Designing an antibody against a putative transcriptional regulator from Paenibacillus

The antibody covers a surface of helices and adjoining loops on its target, a putative transcriptional regulator from Paenibacillus, where hydrophobic side chains lie among charged ones. All structures and binding effects here are computed predictions, not laboratory measurements.

Target sequence: MLIRSNLKKLIEPKGLSVRKVARDINYRLGSVQDMYNDQMERYPRELLTKLCVYLECNIGDLLVLDEEKTTEE

Starting antibody Fv: VH: QVQLVQSGAEVKKPGASVKVSCETSGYRFETHKISWVRQAPGHGLEWMGWIFALWDETNYAQKLQGRVTMTTDTSTSTAYMELRSLRSDDTAVYYCARIGNTFRRMDYWGQGTLVTVSS VL: DIQMTQSPSSVSASVGDRVTITCRASQGIDNELAWFQHKPGKAPKLLIYAASRLESGVPSRFSGSGSGTDFTLTISSLQPEDFATYYCQQTYSSQWTFGQGTRLEIK

Predicted structure:
Amino acid sequence: MLIRSNLKKLIEPKGLSVRKVARDINYRLGSVQDMYNDQMERYPRELLTKLCVYLECNIGDLLVLDEEKTTEE
Amino acid sequence: QVQLVQSGAEVKKPGASVKVSCETSGYRFETHKISWVRQAPGHGLEWMGWIFALWDETNYAQKLQGRVTMTTDTSTSTAYMELRSLRSDDTAVYYCARIGNTFRRMDYWGQGTLVTVSS
Amino acid sequence: DIQMTQSPSSVSASVGDRVTITCRASQGIDNELAWFQHKPGKAPKLLIYAASRLESGVPSRFSGSGSGTDFTLTISSLQPEDFATYYCQQTYSSQWTFGQGTRLEIK
Repeated sequence: MLIRSNLKKLIEPKGLSVRKVARDINYRLGSVQDMYNDQMERYPRELLTKLCVYLECNIGDLLVLDEEKTTEE
Repeated sequence: QVQLVQSGAEVKKPGASVKVSCETSGYRFETHKISWVRQAPGHGLEWMGWIFALWDETNYAQKLQGRVTMTTDTSTSTAYMELRSLRSDDTAVYYCARIGNTFRRMDYWGQGTLVTVSS
Repeated sequence: DIQMTQSPSSVSASVGDRVTITCRASQGIDNELAWFQHKPGKAPKLLIYAASRLESGVPSRFSGSGSGTDFTLTISSLQPEDFATYYCQQTYSSQWTFGQGTRLEIK
């Protein structure tokens, strides 16, 4: 059971690229890319804040506790 | 429902200042930028600047830099635009508008405030 | 500053006509362009954002296209309520600018 990033599912339906998101929130592209790929081990408070404000979502929409990995992986 | 309600019409003399208010409701005020746009009689729309309360950021149109100040009061969810050293060509309808975060779109607008500058 | 030039300055058309308005940017702005409708005594109304995305609640007869420097707004079948002035706007640079407007008159 792991906390997983939901960033991909939040931005793809909106037509937002990782590069555009990183530019719009003024945050390092590599970190947003890692968040998108669910490869980030530590979540910076600033990144989480900027993403939630930008996407108009709650932290629970962005980070989800997953009891088991999805069959998609 | 998102709503922006502006203060009433004003008549000012050249050299004076005007401060227009924009009271918002129906969303979290601090999480969106507020833009100000004006239209002088017989002219098109002119962007004046925006303010973002969450991070205390402003961005002013270059031709108005030094004459305009935008502020907010988060406790009342209200944005303000102050224009100083008024001239007759500042006569216009002044609008506030909310800026959407993801595509920088002005999606909700106030009703407009007529400011007349005459001697 | 990025200048936005609209064409034509005014157009007169009948109900049911197809109307096309163009907007040209003085430099590339990718797709960071919006279209607004403005009627006397009312606030401007957002129609199109990101060059081609229809704002919620806007009739599907409105459409936008273009990228880079050349953009169009199309009304596929003109209705009486479409009498207004139309503006394009860029948000690409830190200095936002509107086109000069196109007045649409219904015959």

Heavy-chain residues carry the prefix H:, light-chain residues L:, and target residues none. Numbering runs sequentially along each chain. Each mutant is built on and compared with the incumbent, the best design so far, and its mutations carry forward only if it takes that place.

Assume H:Thr31Val/H:Asn101Thr is introduced. Is binding predicted to drop? Yes. In the incumbent, H:Thr31 in CDR-H1 rests on Val53, while H:Asn101 in CDR-H3 hydrogen-bonds to the Val53 backbone and lies against Tyr54. The mutant cannot be placed reliably, so its contacts are unknown and neither mutation can be singled out.

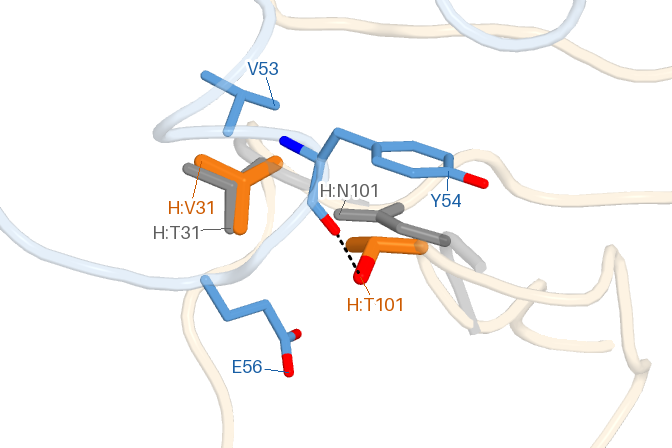
H:Thr31Val/H:Asn101Thr near Val53, Tyr54 and Glu56, with old side chains gray, new ones orange and target residues blue. In every panel, a dashed line is a polar contact in that particular model; the text follows the consensus of the predictions, so the two can differ.

What is the impact of H:Thr102Ser/H:Phe103Leu/L:Arg53Ile? Predicted binding is about the same. In CDR-H3, serine gives up Leu16 but hydrogen-bonds to Lys14 and Tyr54, while leucine loses phenylalanine's close fit against Leu16 and Lys20. CDR-L2 loses its bond from L:Arg53 to the Lys14 backbone. New polar contacts, including a salt bridge from L:Glu32 to Lys20, may offset these losses.

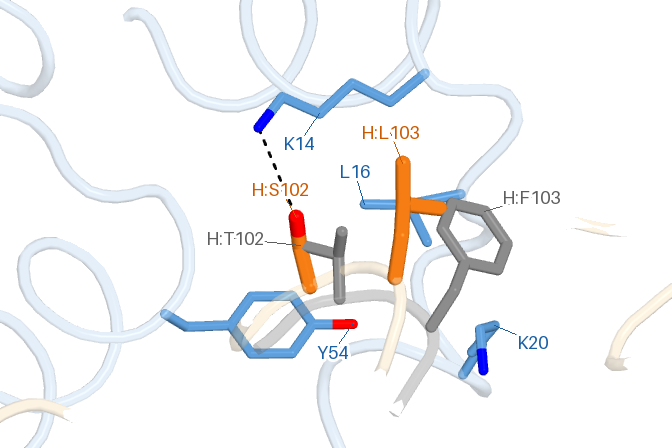
H:Thr102Ser/H:Phe103Leu beside Lys14, Leu16, Lys20 and Tyr54.

Is binding gained or reduced with H:Thr102Val? Neither; it is predicted to stay level. Valine resembles threonine in shape and meets the same Leu16 and Tyr54, suggesting that the hydroxyl is dispensable.

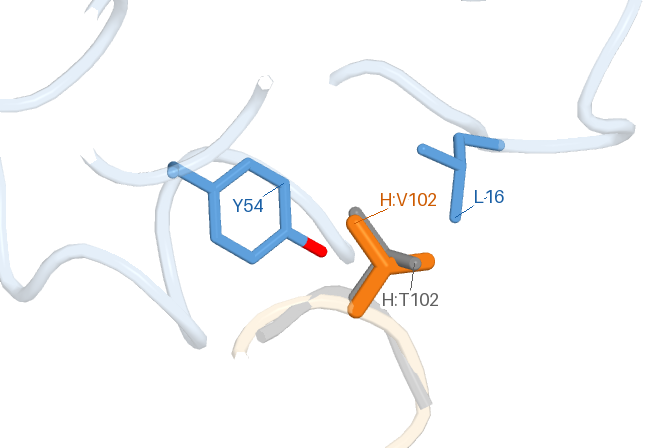
H:Thr102Val with Leu16 and Tyr54.

Suppose H:His32Phe is made. Is binding expected to fall? No, it is expected to hold. This CDR-H1 residue loses its hydrogen bond to Glu56, but the new ring still leans on that residue, so the bond seems to add little.

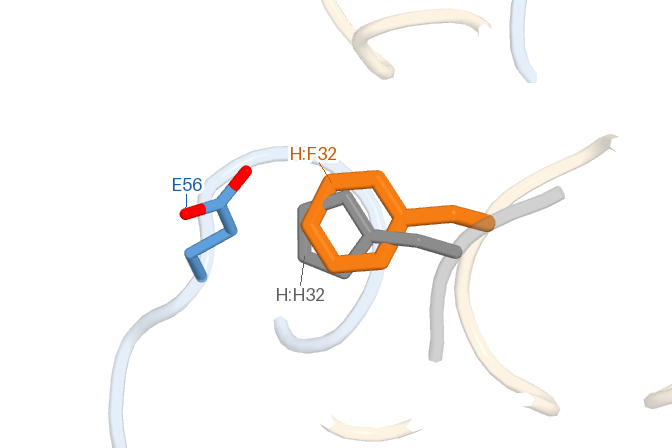
H:His32Phe next to Glu56.

How does H:Thr31Ser/H:Trp55Phe/H:Phe103Tyr affect binding? Its computed strength decreases. The original side chains cover Val53, Lys50, and Leu16 with Lys20, respectively. The mutant's position on the target is too uncertain for contacts to explain the decline.

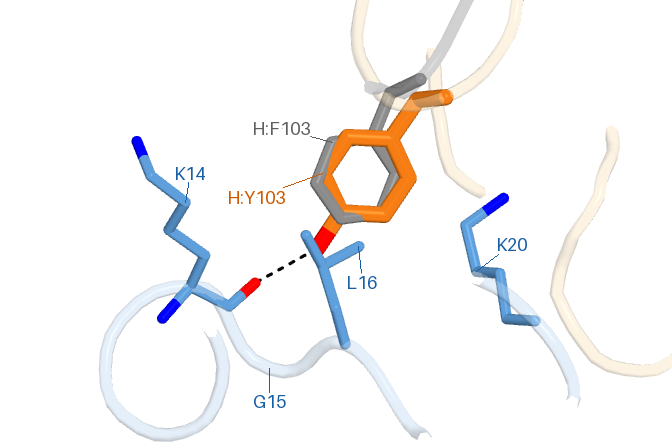
H:Phe103Tyr near Lys14, Gly15, Leu16 and Lys20.

Is binding gained or reduced with H:Thr102Met/L:Tyr92Phe? Gained, by prediction, and this mutant becomes the incumbent. Methionine keeps Leu16 and Tyr54 and also reaches Lys14. In CDR-L3, phenylalanine settles against Arg23, where tyrosine had no lasting contact, and L:Glu32 gains a salt bridge to Lys20, though it nears the like-charged Asp24. Fuller nonpolar packing plausibly helps, but either mutation could be responsible.

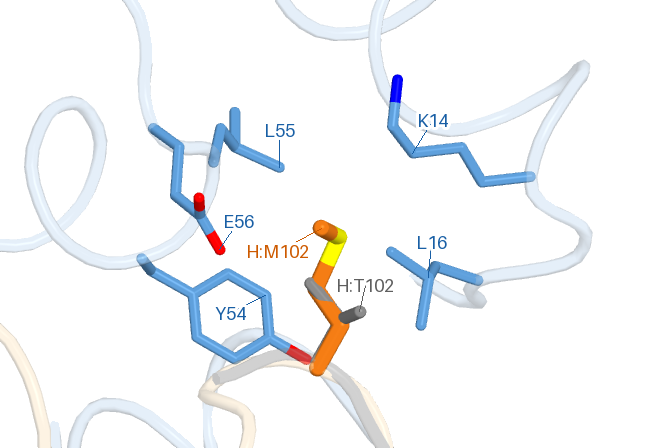
H:Thr102Met among Lys14, Leu16, Tyr54, Leu55 and Glu56.

Assume H:Met102Gly/L:Phe92His is introduced. Is binding predicted to drop? Yes, sharply. Glycine removes the side chain spanning Lys14, Leu16 and Tyr54, and histidine replaces the ring on Arg23 with a more polar one. Lost packing is a reasonable guess, although no dependable structure emerges to confirm it.

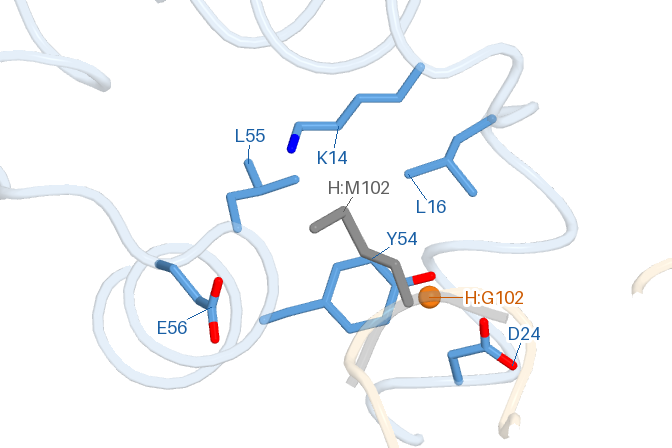
H:Met102Gly with target residues including Lys14, Leu16 and Tyr54.

What does H:Phe52Met/H:Arg104Gly do to binding? Modelled strength is essentially unaffected. Either residue at H:52, in CDR-H2, only grazes Val53. Removing the CDR-H3 arginine sacrifices a salt bridge to Asp24 but also takes a positive charge away from Arg23. These effects may cancel, while new hydrogen bonds elsewhere accompany the loss of H:Phe103's contact with Lys20.

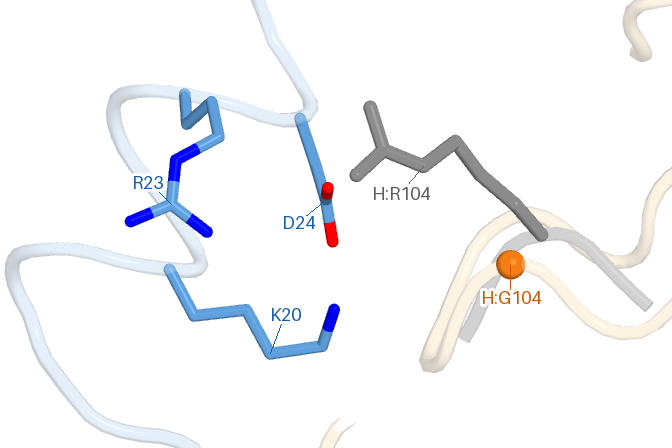
H:Arg104Gly beside Lys20, Arg23 and Asp24.

Is binding gained or reduced with H:Trp55Phe? Neither, in the prediction. Both rings lie against Thr49 and Lys50, so the smaller aromatic appears sufficient at this CDR-H2 position.

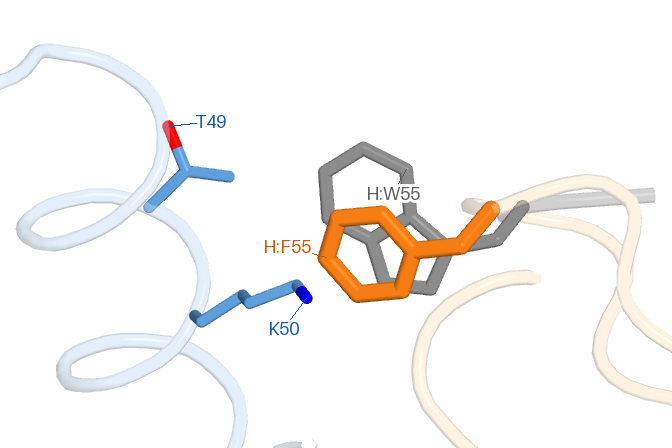
H:Trp55Phe with Thr49 and Lys50.

Suppose H:Asn101Arg/L:Thr91Ile is made. Is binding expected to fall? Yes. Arginine keeps the bond to the Val53 backbone and adds a salt bridge to Glu56, while H:His32 loses its hydrogen bond to Glu56. Position L:91 has no stable target contact either way. The long arginine may fit poorly despite its complementary charge, though its effect is not isolated.

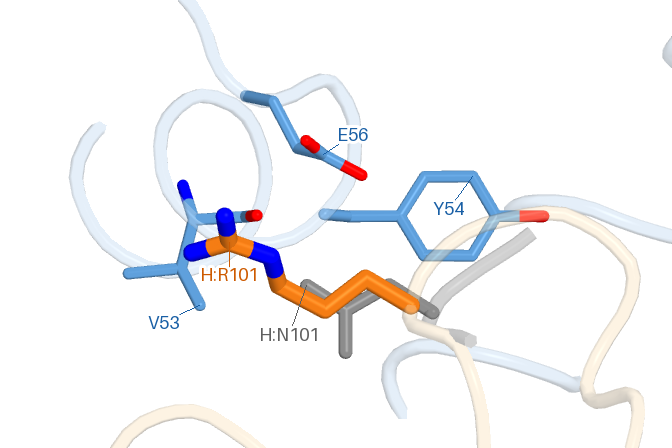
H:Asn101Arg near Val53, Tyr54 and Glu56.

What is the impact of H:Asn101Lys alone? Predicted binding decreases greatly. Lysine likewise retains the backbone bond and pairs with Glu56 as H:His32 loses its bond there. That loss was tolerated in H:His32Phe, so the contacts do not readily explain the drop. Confining a long, charged side chain may cost more than the salt bridge returns.

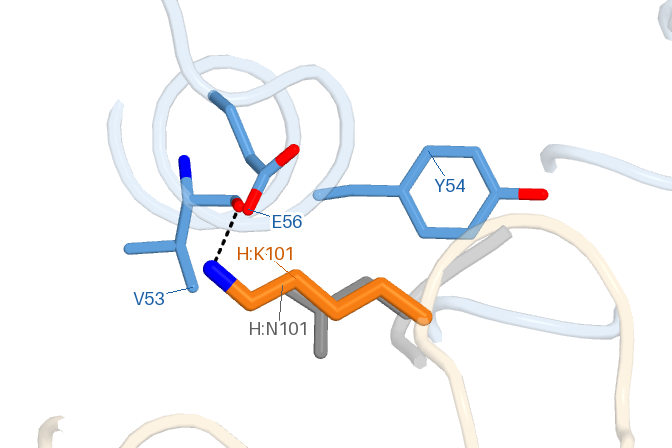
H:Asn101Lys near Val53, Tyr54 and Glu56.

Is binding gained or reduced with H:Phe103Leu? Reduced, as modelled. Leucine holds on to Leu16 but no longer reaches Lys20. A broad, flat ring probably covers this patch better than a smaller branched side chain.

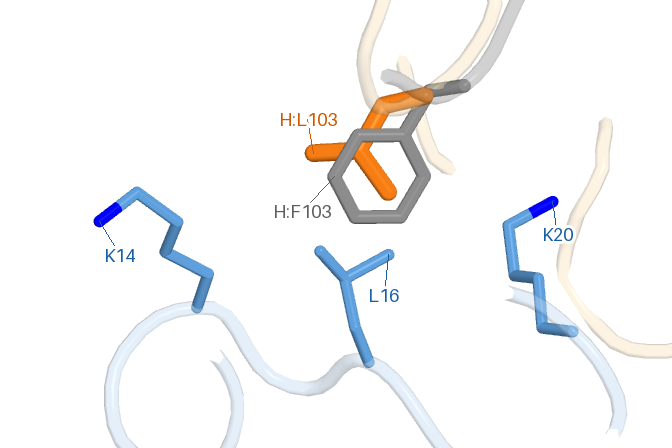
H:Phe103Leu beside Lys14, Leu16 and Lys20.

Assume H:Phe103Val/L:Arg53Ala/L:Thr91Val is introduced. Is binding predicted to drop? Yes, by a wide margin. H:Val103 loses both Leu16 and Lys20, alanine cannot supply arginine's bond to the Lys14 backbone, and L:91 still makes no lasting contact. Stripping neighboring contacts together probably loosens this side of the interface.

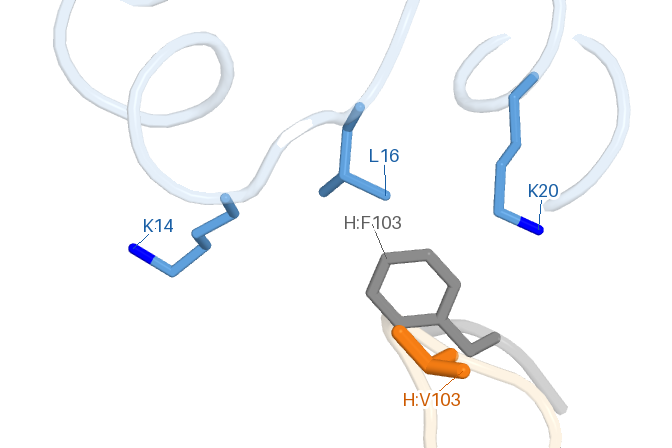
H:Phe103Val beside Lys14, Leu16 and Lys20.

How does H:Trp55Phe/H:Arg104Lys/H:Arg105Thr affect binding? Its computed strength increases, making this the incumbent. H:Phe55 preserves the contacts with Thr49 and Lys50. Lysine keeps the Asp24 salt bridge, though close to the positive Lys20 and Arg23, and neither residue at H:105 steadily engages the target. The H:Met102 backbone gains hydrogen bonds to Lys20 and Tyr54, while H:Phe103 leaves Lys20 and H:His32 loses its Glu56 bond. Since H:Trp55Phe alone was neutral, a resettling of CDR-H3 may account for the gain.

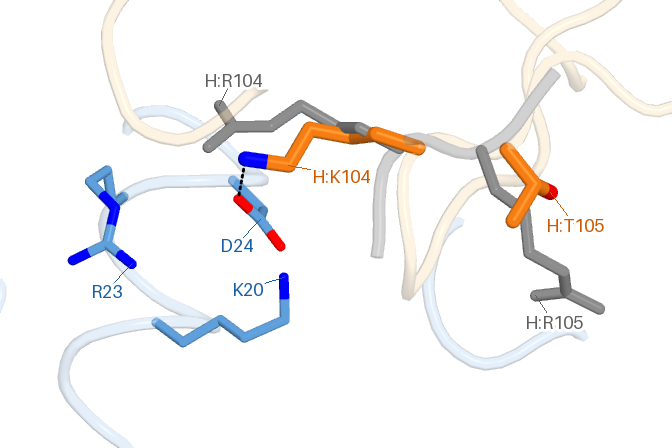
H:Arg104Lys/H:Arg105Thr with Lys20, Arg23 and Asp24.

Is binding gained or reduced with H:Asn101Gly/H:Phe103Tyr/L:Arg53Asn? Reduced, according to the prediction. Glycine forfeits the bond to the Val53 backbone, tyrosine leaves Leu16 and merely brushes Lys14, and L:Asn53 loses the Lys14 backbone bond. A new salt bridge from H:Glu57 to Lys50 apparently cannot compensate.

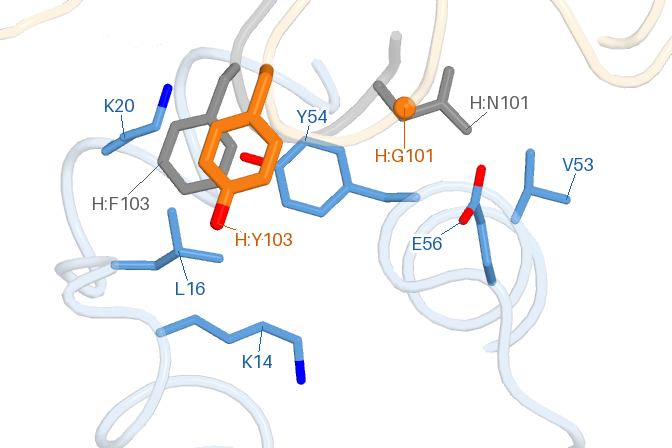
H:Asn101Gly/H:Phe103Tyr with target residues including Lys14, Leu16, Val53 and Tyr54.

Suppose H:Leu54Met/H:Asn101Asp is made. Is binding expected to fall? Yes, steeply. Methionine in CDR-H2 sits on Val53 as leucine does. Aspartate, lacking asparagine's amide donor, loses the Val53 backbone bond and the Tyr54 contact, and brings a negative charge near Glu56. That makes it the likelier cause.

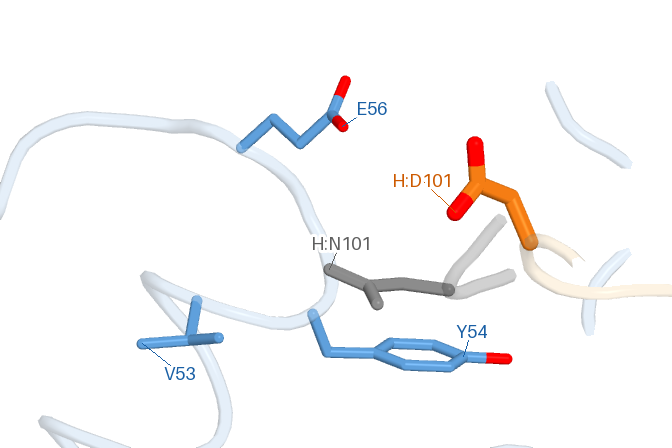
H:Asn101Asp near Val53, Tyr54 and Glu56.

What is the impact of H:Lys104Gln? Predicted binding increases, and the mutant becomes the incumbent. Glutamine gives up the salt bridge but rests against Asp24 without bringing positive charge near Lys20 and Arg23. H:Lys33 gains a hydrogen bond to the Asp24 backbone and H:Glu57 one to Asn26, while H:Met102 loses its backbone bonds. Relieved repulsion with retained contact may explain the benefit; glycine, in an earlier neutral mutant, removed both charge and contact.

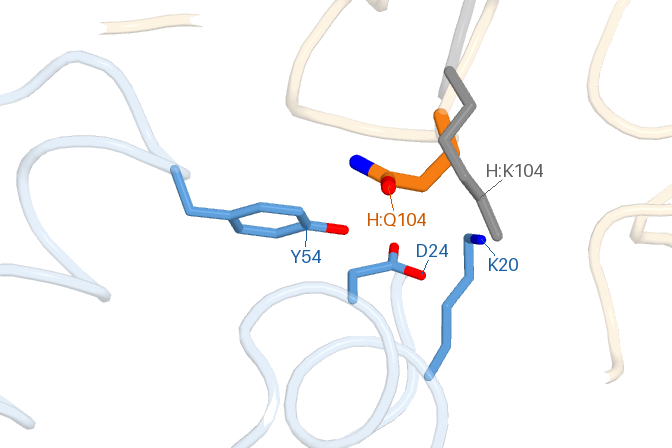
H:Lys104Gln beside Lys20, Asp24 and Tyr54.

Which design is best overall? It is this last incumbent, carrying H:Trp55Phe/H:Thr102Met/H:Arg104Gln/H:Arg105Thr/L:Tyr92Phe. It is predicted to bind far better than the starting antibody, with a confidently modelled interface.

Final sequence: VH: QVQLVQSGAEVKKPGASVKVSCETSGYRFETHKISWVRQAPGHGLEWMGWIFALFDETNYAQKLQGRVTMTTDTSTSTAYMELRSLRSDDTAVYYCARIGNMFQTMDYWGQGTLVTVSS VL: DIQMTQSPSSVSASVGDRVTITCRASQGIDNELAWFQHKPGKAPKLLIYAASRLESGVPSRFSGSGSGTDFTLTISSLQPEDFATYYCQQTFSSQWTFGQGTRLEIK

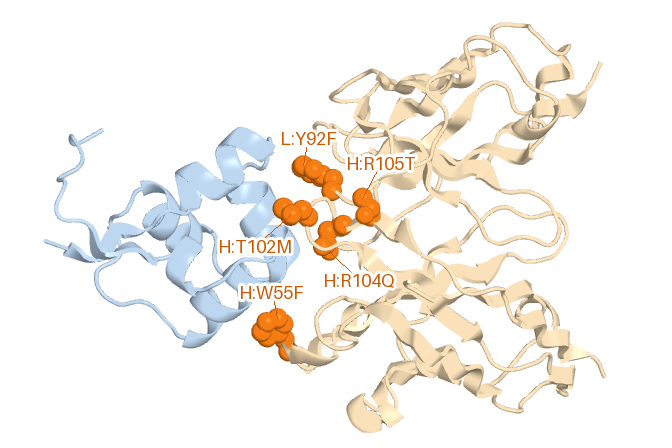
The final complex, with the target pale blue, the binder pale orange and side chains that differ from the start as orange spheres.

What does this target want from a binder? The predictions favor an interface centered on CDR-H3. At H:101 they prefer asparagine, a compact, neutral donor to the Val53 backbone; every mutant replacing it fares worse, though only lysine is tested alone. At H:102 they favor a long hydrophobic methionine across Lys14, Leu16, Tyr54 and Leu55, introduced together with L:Phe92 against Arg23. Phenylalanine suits H:103, over Leu16, and uncharged glutamine suits H:104, where Asp24 has basic neighbors.

Around that center, the favored design keeps H:Leu54 on Val53, an aromatic ring at H:55 on Thr49 and Lys50, and L:Arg53 bonded to the Lys14 backbone. Acidic H:Glu57 pairs with Lys50, and L:Glu32 with Lys20 and Arg23. The predictions argue against either charge at H:101, removing the side chain at H:102, shrinking H:103, and pursuing a salt bridge without weighing the charges around it.